The surface this binder covers, on an HNH endonuclease from Blastococcus, is mostly loop. One stretch presents an arginine, a histidine and several hydrophobic side chains, with a short helix and more arginines nearby. Everything we say about it, structures and binding outcomes alike, is predicted rather than measured.

Here is the target: MPADVRQLVIDRDGHACRRCGAPLPGGRGGSVHHRIPRGMGGTSWAGIHSPALLVLLCGDGTTGCHGHLEANRSAALRLGWLLSRHLFGIDPSDIPLRWDDRPARVYLHHDGTVTHDRPASGSGQ

And here is the starting minibinder: SKLERILENPDEFLFLKEVLAALVGVSEEEYEAVFDEVYDELMKKMKDKEFAKEYKAMTSKERHKFNVKKLYKALMEYKKANQ

Computed backbone of the complex, before any changes:
């Protein structure tokens, strides 16, 4: 991962874990999680290093929120922290990060910005 | 219909393989084989500049509907041929 992209993600995510809020000043104690599993083939709508695919999490691939999502792929998929290759027409910036314990949605954009939405009441049907 | 809900609500069906394979009645292994064929066909069509321009101009929702409709049709044809 290019160092400038890593720094952008750390700054965008406020030097804290996007999932749990744990402080990660300068990214220390954290890692950048890639929402599409590495080694997956397919068309990249914004390139493999787009900020829409990247998020700062505490820990690494085996510890913290990052390790938790790696160990719990079903939950990661359900809540948008991991994206399935089978959604191959969907821009990752259109799939929000979600949490089990609150209705928040966070959209990560290709230009490195974020938007926060409250969930719409009574969705589906 | 269930298919219509899948087409209209990508955010609610992020487990697309599992949901669509169950809807059609094929195994996940069969789904993967058909998916790879459909995906390869799309990648070939993307080499056509006019098609690629039109496809990229779609919204995520429009591309999702386009892709899932093709995939569903291919899965149904597979199931018919292999019953």
């Amino acid at each position: 991962m290019p160092a400038d992209v890593r720094q952008l993600v750390i700054d965008r995510d406020g030097h804290a874990c996007r999932r749990c809020g744990a402080p990660l000043p300068g990214g220390r104690g954290g890692s950048v999680h890639h929402r599409i599993p590495r080694g997956m083939g397919g068309t990249s709508w914004a390139g493999i290093h787009s900020p829409a695919l990247l998020v700062l999490l505490c820990g690494d691939g085996t510890t913290g929120c990052h390790g938790h999502l790696e160990a719990n792929r079903s939950a990661a998929l359900r809540l948008g922290w991991l994206l399935s290759r089978h959604l191959f027409g969907i821009d990752p910036s259109d799939i929000p990060l979600r949490w089990d314990d609150r209705p928040a949605r966070v959209y990560l954009h290709h230009d490195g910005t974020v938007t926060h939405d409250r969930p719409a009441s009574g969705s589906g049907q | 219909s269930k298919l219509e809900r899948i087409l209209e609500n990508p955010d609610e069906f992020l487990f697309l393989k599992e949901v669509l394979a169950a809807l059609v009645g094929v195994s996940e292994e069969e789904y993967e084989a058909v998916f790879d064929e459909v995906y390869d066909e799309l990648m070939k069509k993307m080499k056509d500049k006019e098609f690629a321009k039109e496809y990229k101009a779609m919204t995520s929702k429009e591309r999702h509907k386009f892709n899932v409709k093709k995939l569903y049709k291919a899965l149904m044809e597979y199931k018919k041929a292999n019953q």

Each design adds substitutions to the best binder so far, which we call the parent, and is compared with it.

We begin with E32T+F35N+L42I, and predicted affinity falls sharply. All three positions lie in the binder's third helix. In the parent, Glu32 forms a salt bridge with target Arg85 and a hydrogen bond with His86, Phe35 rests against both of those and Phe88, and Leu42 also meets Phe88. A charge and an aromatic ring disappear together, and no reliable complex emerges, so we cannot single out a cause.

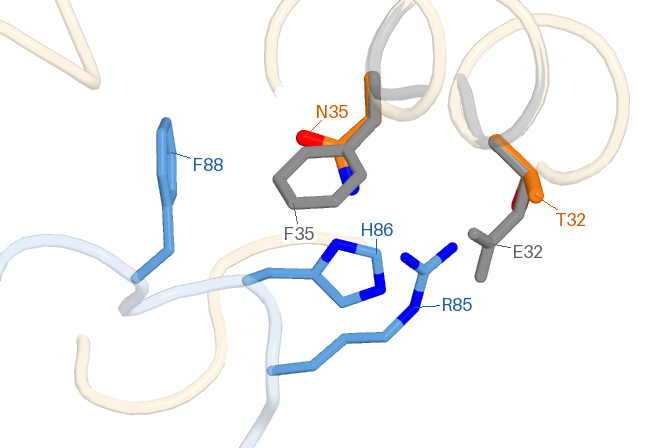
F35N and E32T are overlaid on the parent's pose near target Arg85, His86 and Phe88, with old side chains gray, new ones orange and target residues blue. Each close-up shows one of several predicted models, with close polar atoms joined by dashes; only those that persist from model to model count as bonds in the text.

With L16K, the modelled interaction gets much weaker. Binder Leu16, in the second helix, lies against target His86 and Leu87. The variant has no dependable placement, but a charged lysine is presumably a poor replacement in this largely nonpolar contact.

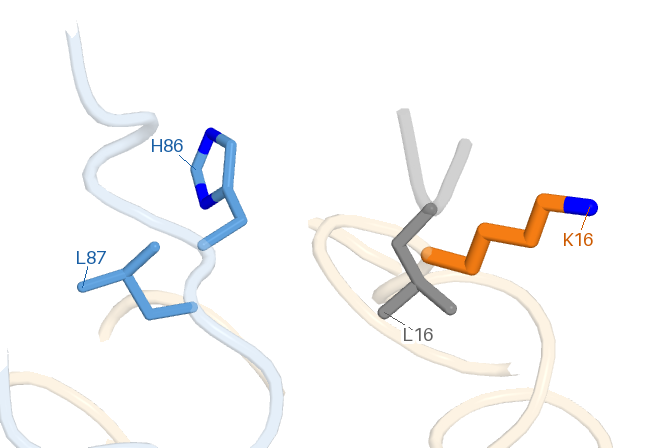
L16K is shown beside target His86 and Leu87.

Y39F ranks about level with the parent, which we keep. Binder Tyr39, in the third helix, hydrogen-bonds to the backbone of target Gly42 and Thr43 and leans on Gly42 and Phe88. Phenylalanine lacks the hydroxyl and retains only the Phe88 contact, which seems to be enough in this parent.

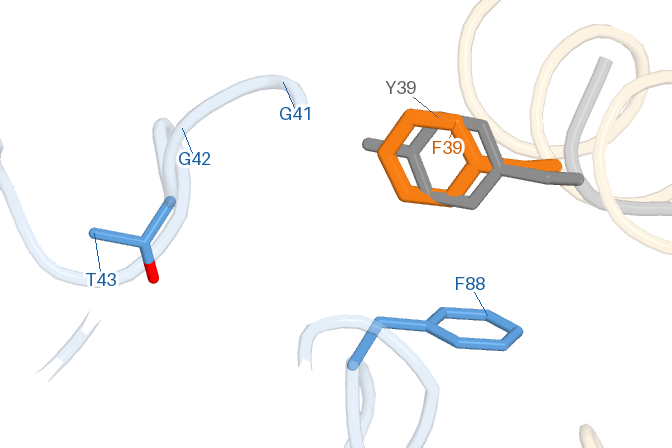
Y39F is shown with target Gly41, Gly42, Thr43 and Phe88.

N67D is expected to hurt badly. Binder Asn67, in the fifth helix, sits against target Phe88. Aspartate is nearly the same shape, so the likely problem is a negative charge beside a hydrophobic ring, though the model settles on no pose that could confirm it.

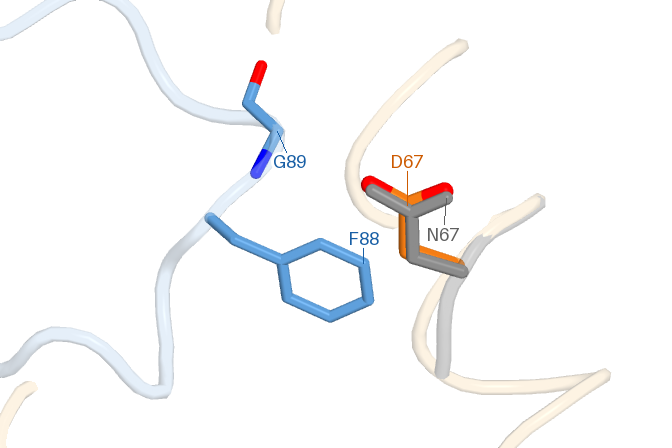
N67D is overlaid on the parent's pose near target Phe88 and Gly89.

Next comes E12N+L16N+M43N, which ranks far lower. Binder Glu12 and Met43 have no consistent partners on the target, whereas Leu16 has His86 and Leu87. The variant's placement is uncertain. Another polar residue at position 16 is the natural suspect, although the other substitutions may contribute.

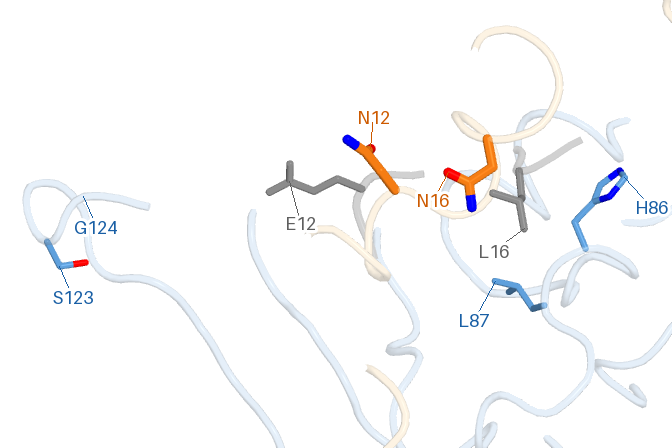
L16N and E12N are shown with target His86, Leu87, Ser123 and Gly124.

For P10R+E32Q+R63S, predicted affinity is much lower. In the parent, loop residue Pro10 touches target Ile90, Glu32 pairs with Arg85, and Arg63 reaches from the fifth helix to Trp45 and Gly89, hydrogen-bonding to the glycine's backbone. Glutamine cannot form a salt bridge, and serine has little of arginine's reach. With no trustworthy pose, we cannot rank these possible losses.

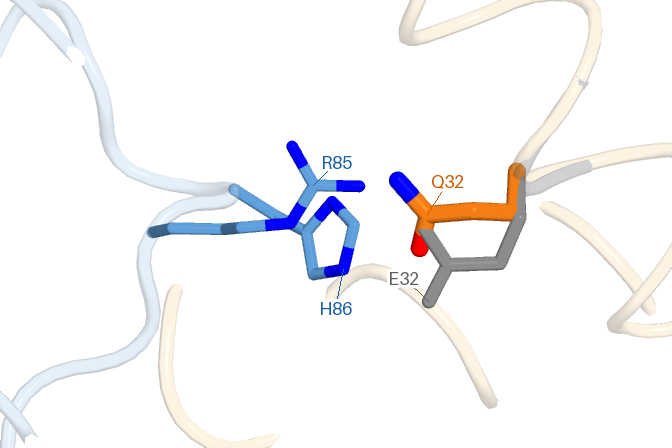
E32Q is overlaid on the parent's pose beside target Arg85 and His86.

M43Q leaves predicted affinity essentially unchanged, and the parent stays. Met43, in the binder's third helix, has no lasting contact with the target, and glutamine only grazes target Thr43. The position looks peripheral.

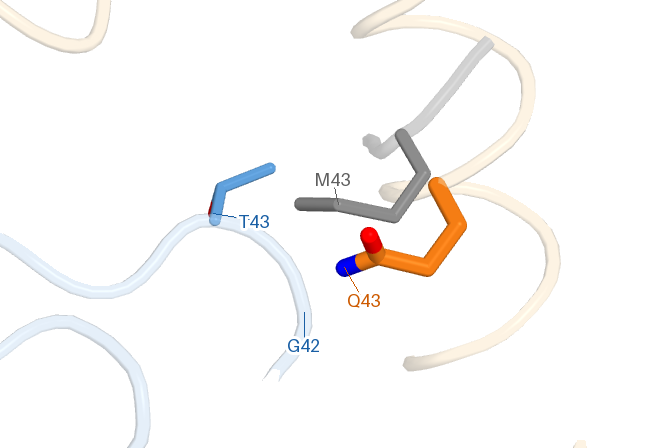
M43Q is shown near target Gly42 and Thr43.

L14E+Y31F+F35W makes the modelled interaction far weaker. Binder Leu14 extends from a loop onto target Leu77, Leu87 and Ile95, a hydrophobic patch where glutamate's charge would probably be costly. Tyr31 and Phe35 both rest on target His86, and their replacements remain aromatic. Chemistry points toward position 14, but the variant gives no clear complex to inspect.

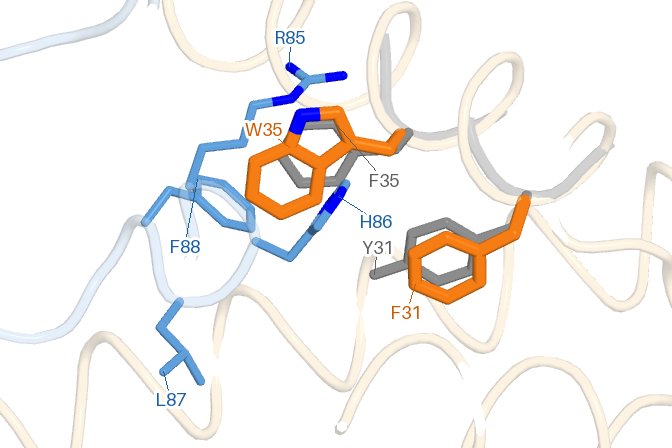
F35W and Y31F are overlaid on the parent's pose with target Arg85, His86, Leu87 and Phe88.

K56L ranks lower than the parent. Neither lysine nor leucine at this position in the binder's fourth helix holds a contact with the target, yet the binder shifts on the surface. The contacts do not explain the result.

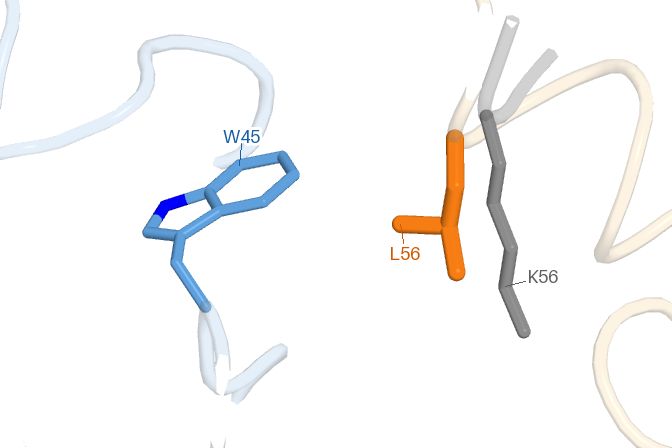
K56L is shown with target Trp45.

F35W on its own is expected to make little difference, and we do not carry it forward. Tryptophan covers target Arg85, His86 and Phe88 just as phenylalanine does, and adds a hydrogen bond to His86 without evident benefit. A larger ring fits, which suggests that the trouble in the earlier triple involves L14E or Y31F.

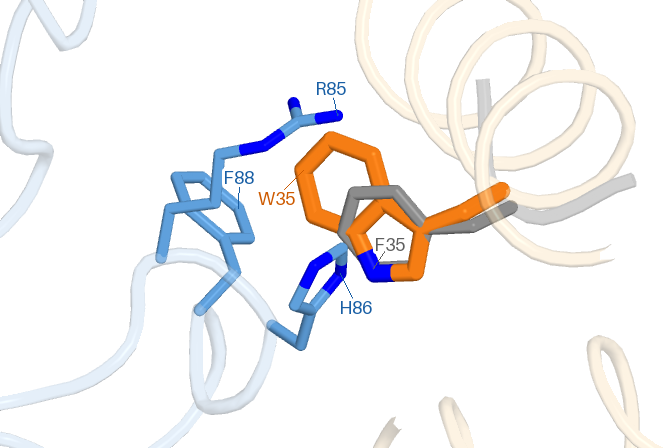
F35W is shown against target Arg85, His86 and Phe88.

With D11E+E18K+M43Q, predicted affinity rises, and this design becomes the parent. In the binder's loop, Asp11 has only a backbone hydrogen bond to target Arg98. The longer Glu11 keeps it, touches Pro96 and forms a salt bridge with Arg105. Its neighbor Glu12 now pairs with both Arg98 and Arg105, while binder Phe15 loses touch with target Arg78.

Positions 18 and 43 have no regular target contacts before or after. The new charge pairs are a plausible explanation, but neither D11E nor E18K is tested alone, so we carry all three substitutions forward and credit the set.

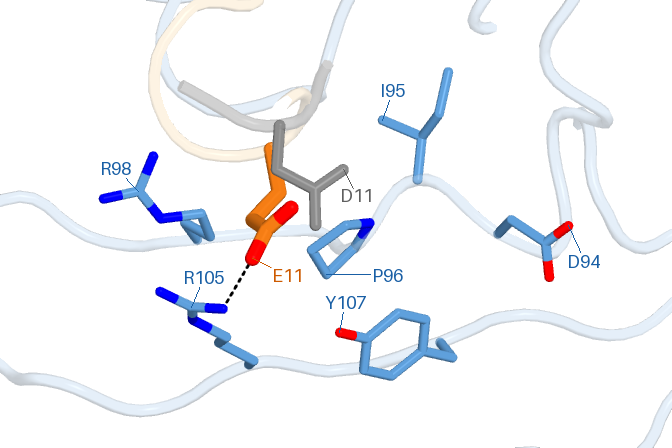
D11E is shown with target Asp94, Ile95, Pro96, Arg98, Arg105 and Tyr107.

Against this parent, L14Q+Y55D+H64I ranks much lower. Binder Leu14 lies on target Leu87 and Ile95, Tyr55 in the fourth helix brushes Phe88 and Gly89, and His64 in the fifth meets Ile90. No convincing pose survives. Losing leucine at position 14 may again matter, though an aspartate near Phe88 could also be unfavorable.

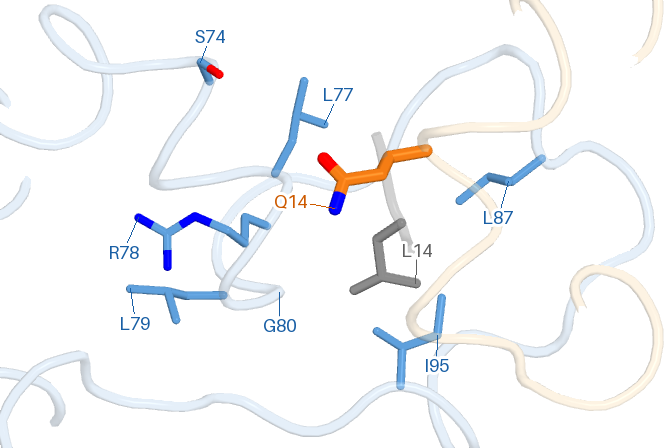
L14Q is shown with target Ser74, Leu77, Arg78, Leu79, Gly80, Leu87 and Ile95.

Now Y39F returns in the current parent, and predicted affinity falls steeply. Here binder Tyr39 contacts only target Phe88, something phenylalanine should also manage, yet the variant cannot be placed reliably. The contacts offer no explanation. A substitution that is neutral in one parent need not be neutral in another.

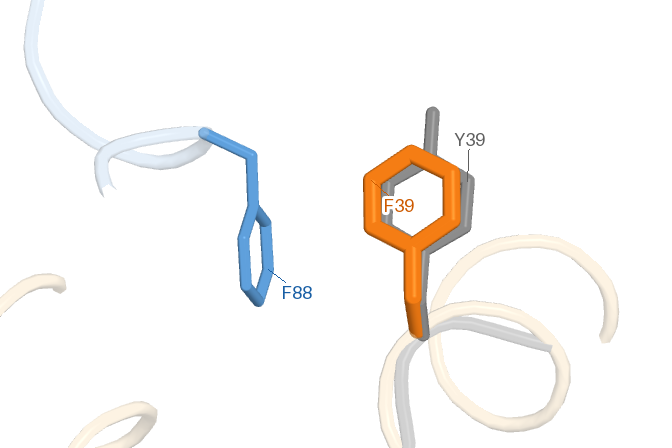
Y39F is overlaid on the parent's pose beside target Phe88.

E11D+F15R+E32M is expected to hurt a great deal. It shortens the binder side chain that reaches target Arg105, puts a charge where Phe15 lies on Ser74 and Leu77, and removes the carboxylate serving Arg85 and His86. Any of these could contribute, and the predicted complex is too uncertain to separate them.

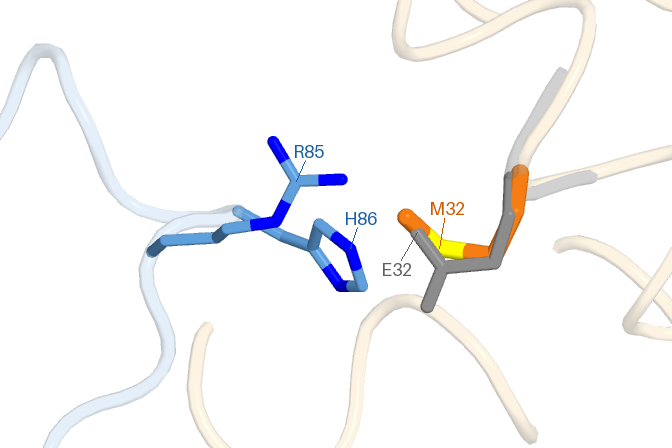
E32M is overlaid on the parent's pose near target Arg85 and His86.

L42F makes the modelled interaction stronger, and we adopt it as the parent. Both leucine and phenylalanine at binder position 42 meet target Phe88, but the aromatic ring probably offers it a broader surface. One helical turn away, binder Tyr39 regains its contact and backbone hydrogen bond with target Gly42. Binder Leu16 lets go of target Leu87, so the interface adjusts beyond the substituted site.

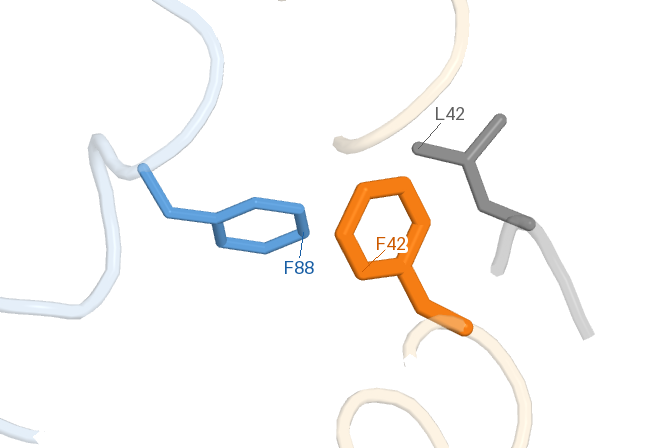
L42F is shown beside target Phe88.

For E12Y, predicted affinity is far lower. Binder Glu12 makes salt bridges with target Arg98 and Arg105, which a neutral tyrosine cannot reproduce. The model finds no secure pose, consistent with that charge helping to anchor the loop.

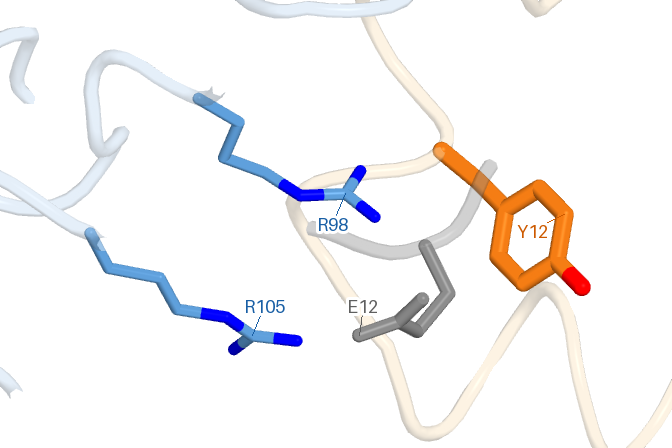
E12Y is overlaid on the parent's pose near target Arg98 and Arg105.

E12K also ranks far below the parent. Lysine gives up both salt bridges and finds no stable partner. Binder Glu11 leaves target Pro96 and Leu14 leaves Arg78, although Leu16 recovers Leu87. Lysine may be repelled by the arginines, but the explanation it shares with tyrosine is the missing negative charge.

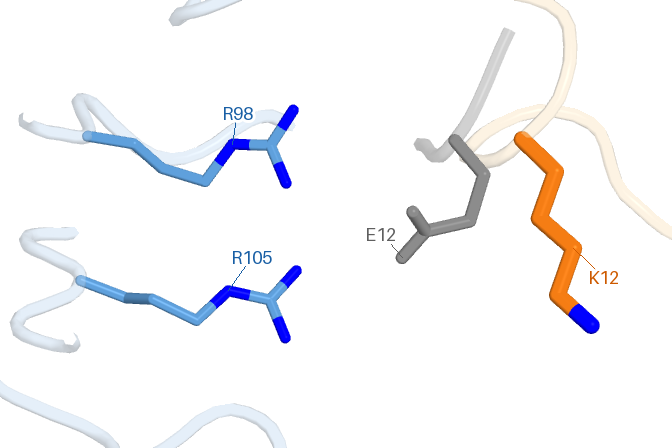
E12K is shown with target Arg98 and Arg105.

With D36G, the modelled interaction gets much weaker. Binder Asp36 joins Glu32, one turn along the third helix, in pairing with target Arg85. Glycine removes that carboxylate and also tends to destabilize helices. Either could be responsible, and there is no well-defined complex to tell us which.

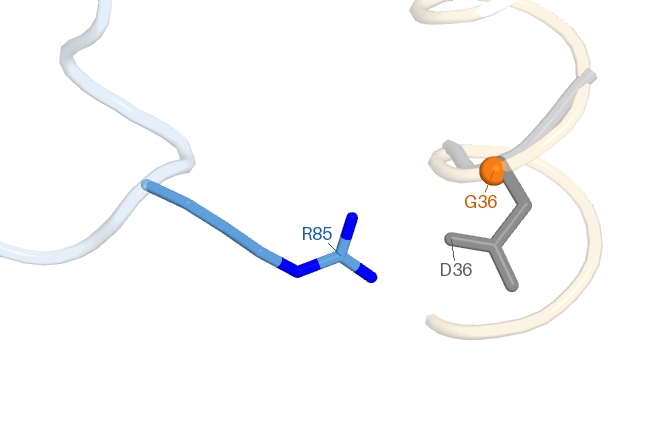
D36G is overlaid on the parent's pose beside target Arg85.

F42N brings a large fall in predicted affinity. Asparagine still touches target Phe88, but the binder moves on the surface. Phenylalanine ranks above both leucine and asparagine here, so we infer that the size and nonpolar character of this contact matter.

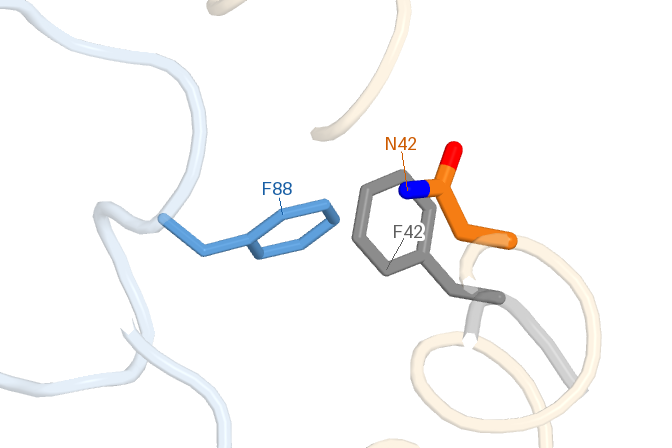
F42N is shown beside target Phe88.

The best design overall is therefore D11E+E18K+L42F+M43Q. It ranks far higher than the starting binder, and its interface is predicted with confidence.

Here is its sequence: SKLERILENPEEFLFLKKVLAALVGVSEEEYEAVFDEVYDEFQKKMKDKEFAKEYKAMTSKERHKFNVKKLYKALMEYKKANQ

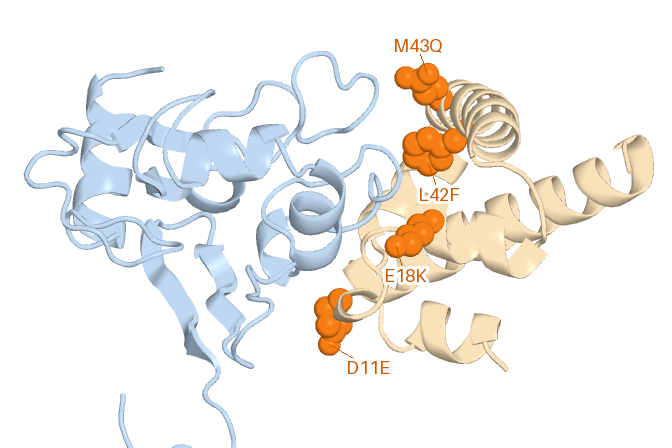
The whole final complex is shown with the target pale blue, the binder pale orange and the side chains that differ from the start as orange spheres.

So what does this target want from a binder? The predictions favor acidic side chains facing its arginines: Glu11 and Glu12 toward Arg105, with Glu12 also reaching Arg98, and Glu32 and Asp36 toward Arg85. Single substitutions support this at binder positions 12 and 36, while the evidence at 11 and 32 comes from combinations.

Around target Phe88, they favor aromatic rings: phenylalanine at binder position 42, tyrosine at 39 and phenylalanine at 35, where tryptophan is tolerated in the starting binder. Beside them they favor a neutral Asn67. Hydrophobic Leu14, Phe15 and Leu16 cover the patch around target Leu77, His86, Leu87 and Ile95, with the clearest evidence for Leu16. Binder Lys17 and Tyr31 also meet His86, and Ser60, Arg63 and His64 line the target loop from Gly89 to Asp94, though none of these five is tested alone.

The predictions argue against removing the acids, putting polar or charged groups in place of the hydrophobic contacts, or bringing a negative charge up to Phe88. They also favor keeping binder Lys56 and the hydroxyl of Tyr39, even where the contacts give no obvious reason to.